Designing a minibinder against a Planktophila sugar epimerase

A tyrosine in a loop of the target is the landmark of this site, offering a binder both an aromatic ring and a backbone that can hydrogen bond. Around it lie an isoleucine, several acidic residues and a short strand. The target is a dTDP-4-dehydrorhamnose 3,5-epimerase family protein from Planktophila, possibly one domain of it, and the binder has 86 residues.

Target sequence: MRIEKLDIDGCFVIEHDVFPDERGLFREWFKASALDSIGISFSVAQANFSVSKKGVIRGLHYSIAPEGQAKLVTCVEGLIIDHLVDIRVGSPTYLEKASVEIDSKSGISVLIATGVAHGFSVPKATSAICYLNSSEYSSKFEKSINPYDIELAVDWGLPQGLTGIISEADSESISFEKAMSENALPGYSVIS

Starting binder: MSEVRVIKRSIDVEELEDGVLVRQKLYFQRSNGEIFTPEEPIENFLPLSRLSPESKVLKFLVKELRKNGYSEEYIKSLEEYVDSRR

All structures here are computed, and every statement about binding rests on a prediction for the interface, with nothing measured.

The tyrosine is target Y148, and binder V6, R9 and L26 gather around it. The binder's first strand pairs with target G164 to E168, its fourth strand runs past target D149 to E151 and S175, and its helix covers target I150. Substitutions always refer to the binder. Each design is built on the baseline, the best design so far, and compared with it.

Design 1 combines N44->G and L61->I and is predicted to be neutral. Binder N44, on the fourth strand, gives up hydrogen bonds to target D149 and the I150 backbone, while helix position 61 loses hold of I150. Binder E43 and F45 also lose backbone bonds. New contacts, including binder I42 against target D149, may compensate. The baseline stays.

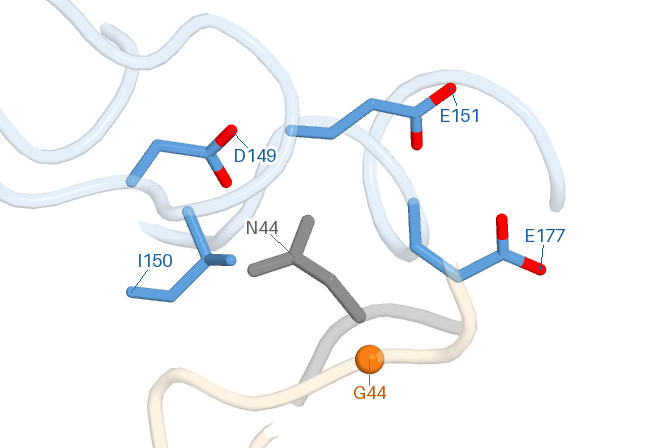
N44->G beside target D149, I150, E151 and E177, with the old side chain gray, the new one orange and target residues blue. Throughout, dashed lines are the polar contacts of just the one model drawn; the text follows the consensus of the predictions, so the two can differ.

Design 2, with N44->H and V57->A, is expected to be a much weaker binder. The complex cannot be placed with confidence, so there are no new contacts to read. Histidine may fit poorly where asparagine bonded to the target loop, or shrinking helix residue V57, which only grazed target I150 and E151, may unsettle the binder. Both are dropped.

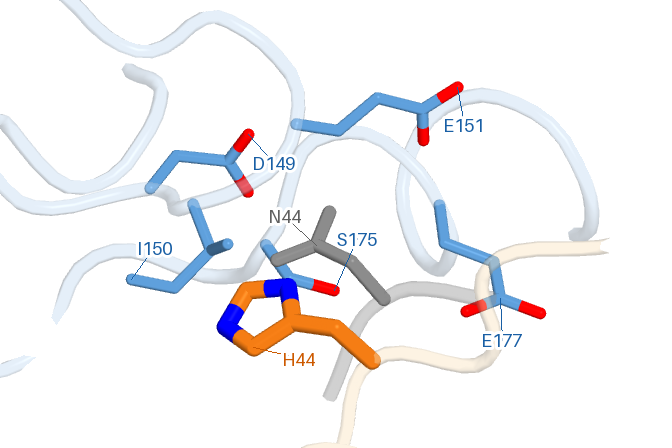
N44->H with target D149, I150, E151, S175 and E177.

Design 3 makes R50->F and F60->Y, and the modelled interface is about as good as before. Binder loop residue R50 hardly reached target E151, whereas phenylalanine rests against E151 and L95. In the helix, F60 covered target I150, A153, V154 and D155, and tyrosine keeps I150 and A153. Gain and loss may cancel, and neither substitution is kept.

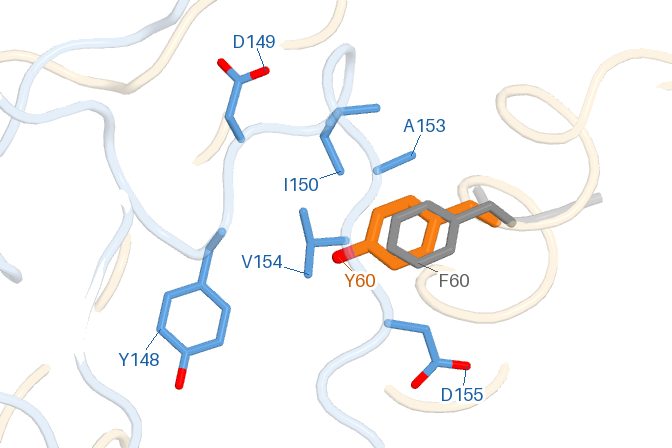
F60->Y with target Y148, D149, I150, A153, V154 and D155.

In design 4, F36->L and F45->L together are predicted to be neutral. On the binder's third strand, leucine leans on target E168 as the ring did. Position 45 bonds to target E177 through its backbone, which leucine does equally well. Neither ring seems essential, and the baseline is unchanged.

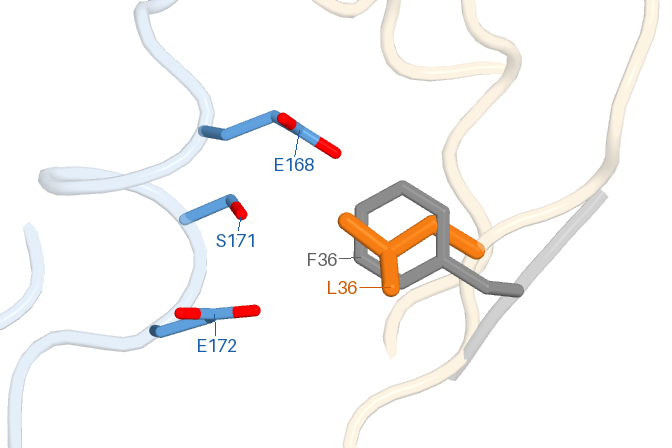
F36->L near target E168, S171 and E172.

Design 5 carries P38->L and F60->R and is predicted to bind worse. Binder loop residue P38 only brushed target S171, and leucine reaches E172. Arginine at 60 leaves target I150, V154 and D155, bonds to the L95 backbone and lies near K97, another positive charge. Uncovering a hydrophobic patch while bringing like charges together is a plausible cost, although the lost proline may contribute. Both are discarded.

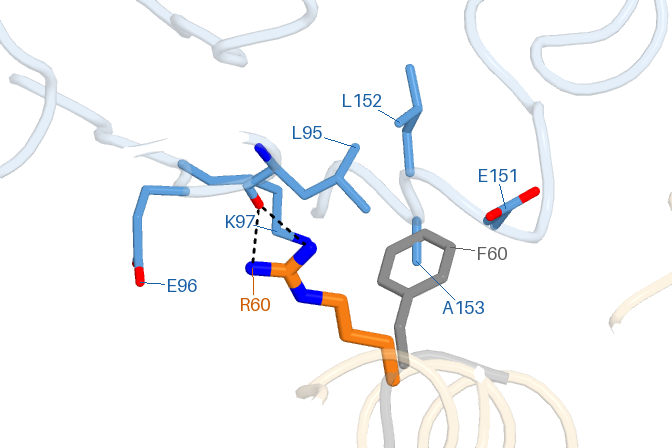
F60->R with target L95, E96, K97, E151, L152 and A153, the old binder laid onto the new pose.

Design 6 is E43->A alone, with no predicted change in binding to speak of. This fourth-strand residue holds target S175 through its backbone, and alanine preserves that bond, so the glutamate side chain appears dispensable. Binder N44 loses its bond to the target I150 backbone without evident cost. The baseline remains.

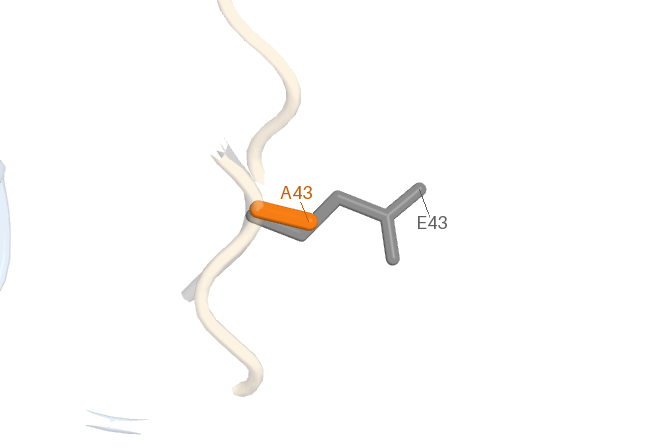
E43->A, with no target residue close enough to be drawn.

Design 7, L46->W, is predicted to be strongly deleterious. Binder L46, on the fourth strand, lies against target E151, and with tryptophan no reliable arrangement of the complex emerges. This substitution alone is responsible, probably because the large, rigid indole does not fit the space leucine fills. Leucine stays.

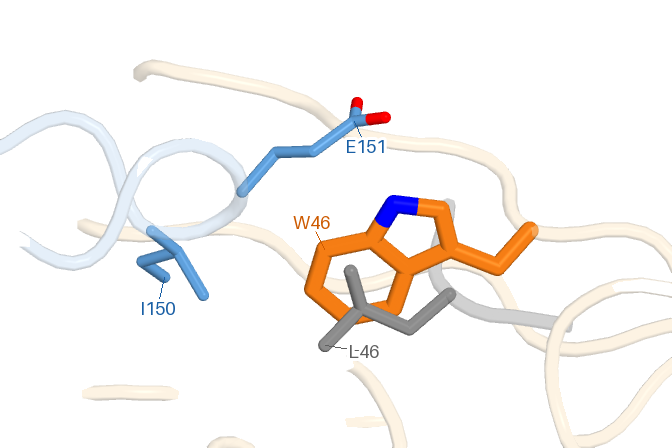
L46->W next to target I150 and E151.

With I42->L in design 8, the modelled interface improves. Both isomers sit on the fourth strand against target N146 and S175. Moving the branch one carbon away from the backbone may allow a more comfortable fit, but the contacts do not explain the gain: binder S2 even loses a hydrogen bond to target E168, and binder N44 its bond to the I150 backbone. This becomes the baseline.

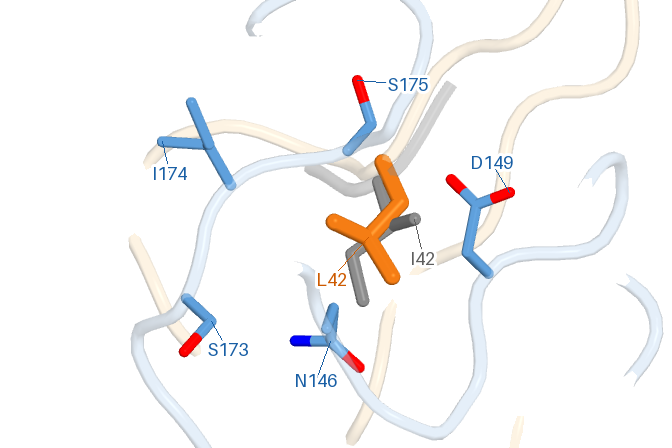
I42->L among target N146, D149, S173, I174 and S175.

Design 9 pairs S2->N with F60->M and is expected to bind about as well as the baseline. Position 2, just before the first strand, keeps its backbone bond to target E168. Methionine still covers target I150, A153 and D155, suggesting that a flexible hydrophobic chain can stand in for the ring. Neither is carried forward.

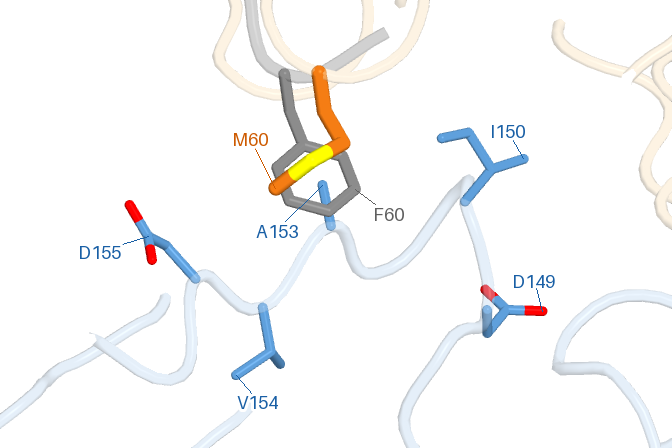
F60->M with target D149, I150, A153, V154 and D155.

Design 10, with R5->Q and L46->N, is predicted to bind far worse. On the first strand, position 5 trades contact with target I165 for a hydrogen bond to T163. The shorter, polar asparagine at 46 scarcely reaches target E151. Given the tryptophan result, position 46 is the likelier cause, though the pair cannot be separated. Both are dropped.

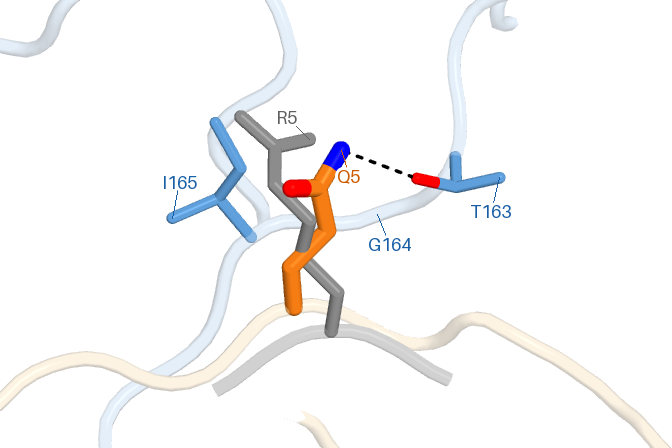
R5->Q beside target T163, G164 and I165.

Design 11 introduces S2->R and F60->Y and is expected to be a stronger binder. Arginine keeps the backbone bond to target E168 and puts a positive charge near that acid. Tyrosine covers target I150, A153 and V154, and binder R9 gains a bond to the target Y148 backbone. Tyrosine brought no predicted gain in design 3, which hints at the arginine, but its partner and baseline differed there. Both enter the baseline.

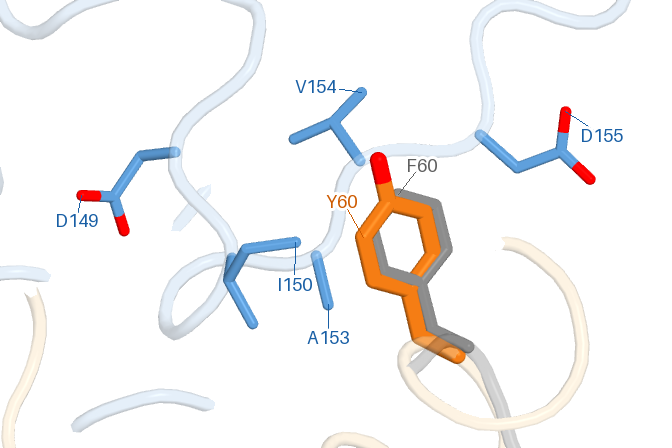
F60->Y with target D149, I150, A153, V154 and D155.

For design 12, V4->A and F45->H, the prediction is essentially level. Alanine loses valine's side-chain contacts with target I166 and E168 but keeps the backbone bond to I166. Histidine retains the backbone bond to target E177 and also leans against it. The strand's backbone pairing may matter more than the side chain at 4. The baseline stands.

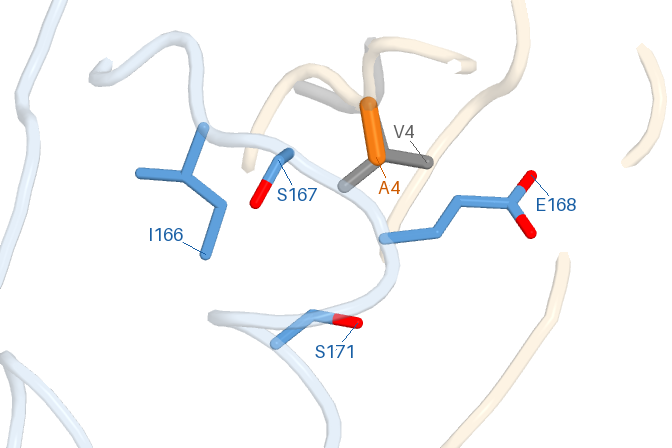
V4->A with target I166, S167, E168 and S171.

Design 13 makes R5->I and V6->L on the first strand, and the pair is predicted to be beneficial. Binder R5 touched target I165 but sat near the positive K53, and isoleucine removes that charge while making only glancing contact. Leucine stays on target Y148, with its backbone bond shifting from G164 to T163, and binder F28 now reaches Y148 too. Less repulsion or better enclosure of the tyrosine could explain the gain. Both are kept.

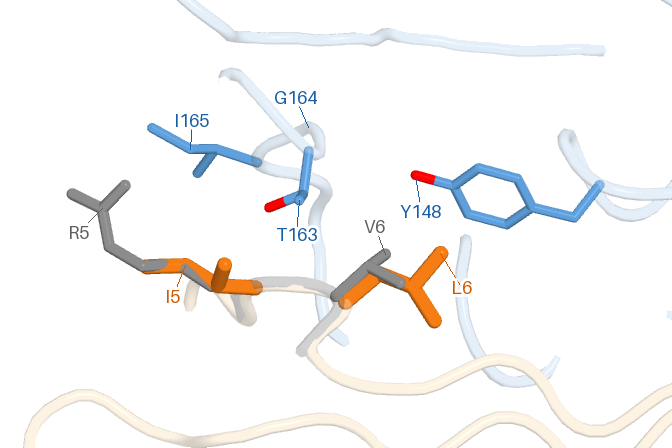
R5->I and V6->L with target Y148, T163, G164 and I165.

Design 14, K56->R, is predicted to be neutral. The lysine, in the binder's helix, has no lasting target contact, and arginine merely comes near the positive target K97. It is not adopted.

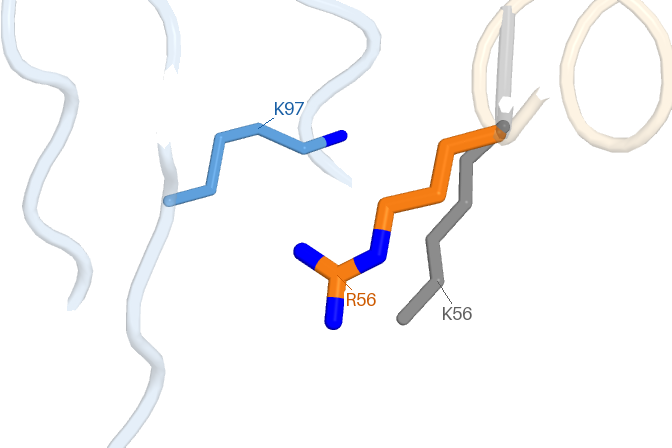
K56->R near target K97.

In design 15, N44->Y joins K56->R, and the modelled interface deteriorates. Tyrosine keeps the bond to target D149, adds one to the I150 backbone and spreads over D149 to E151 and S175, while R56 forms a salt bridge with target E96. However, binder E43 loses its backbone bond to target S175, and binder F36 and V57 lose contacts. Since K56->R alone was predicted to be neutral, the ring is the likely cause, perhaps wedging the fourth strand away. Neither is kept.

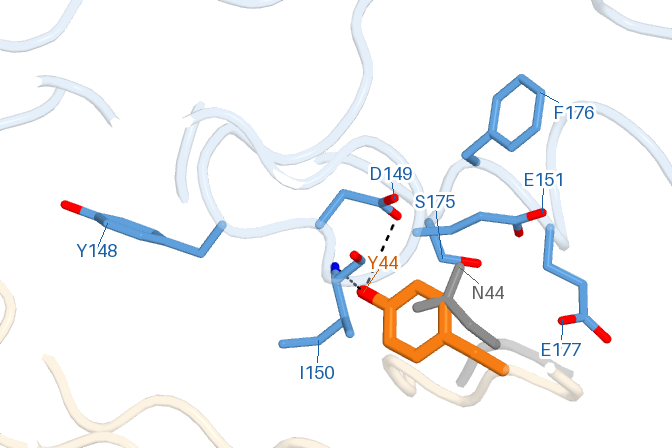
N44->Y with target Y148, D149, I150, E151, S175, F176 and E177.

The best design overall is design 13, carrying S2->R, R5->I, V6->L, I42->L and F60->Y. It is predicted to bind far better than the start, with a confidently modelled interface in which binder R2 forms a salt bridge with target E168.

Final binder: MREVILIKRSIDVEELEDGVLVRQKLYFQRSNGEIFTPEEPLENFLPLSRLSPESKVLKYLVKELRKNGYSEEYIKSLEEYVDSRR

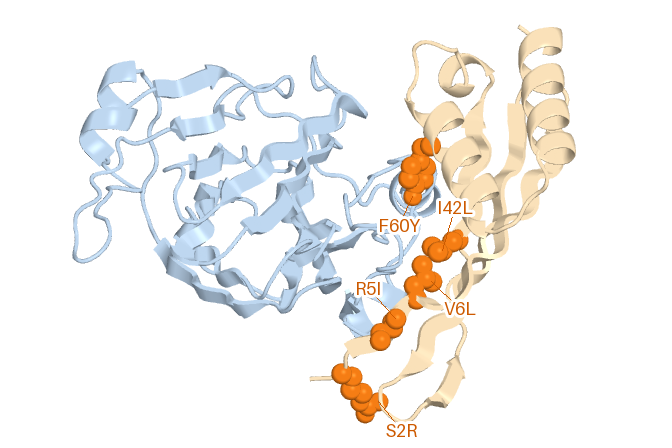
The final complex, target pale blue and binder pale orange, with side chains that differ from the start as orange spheres.

The predictions favor a binder that pairs its first strand with the target backbone and covers two hydrophobic residues: target Y148, with binder L6, R9, L26 and F28, and target I150, with binder V22, Q24, Y60 and L61. Position 60 accepts aromatic side chains or methionine. Leucine is preferred at 42, against target N146 and S175, and at 46, against target E151. In the best model, binder R2, R30, R50 and K63 meet target acids, while binder E3 and E40 meet target lysines. Positions 43 and 45 work mainly through the backbone and tolerate change.

The predictions argue against tryptophan at 46 and, less directly, against asparagine there, rings at 44, and positive charge at 5 or 60, near target K53 and K97. Along the fourth strand, a side chain that fits appears to be worth more than one that adds contacts.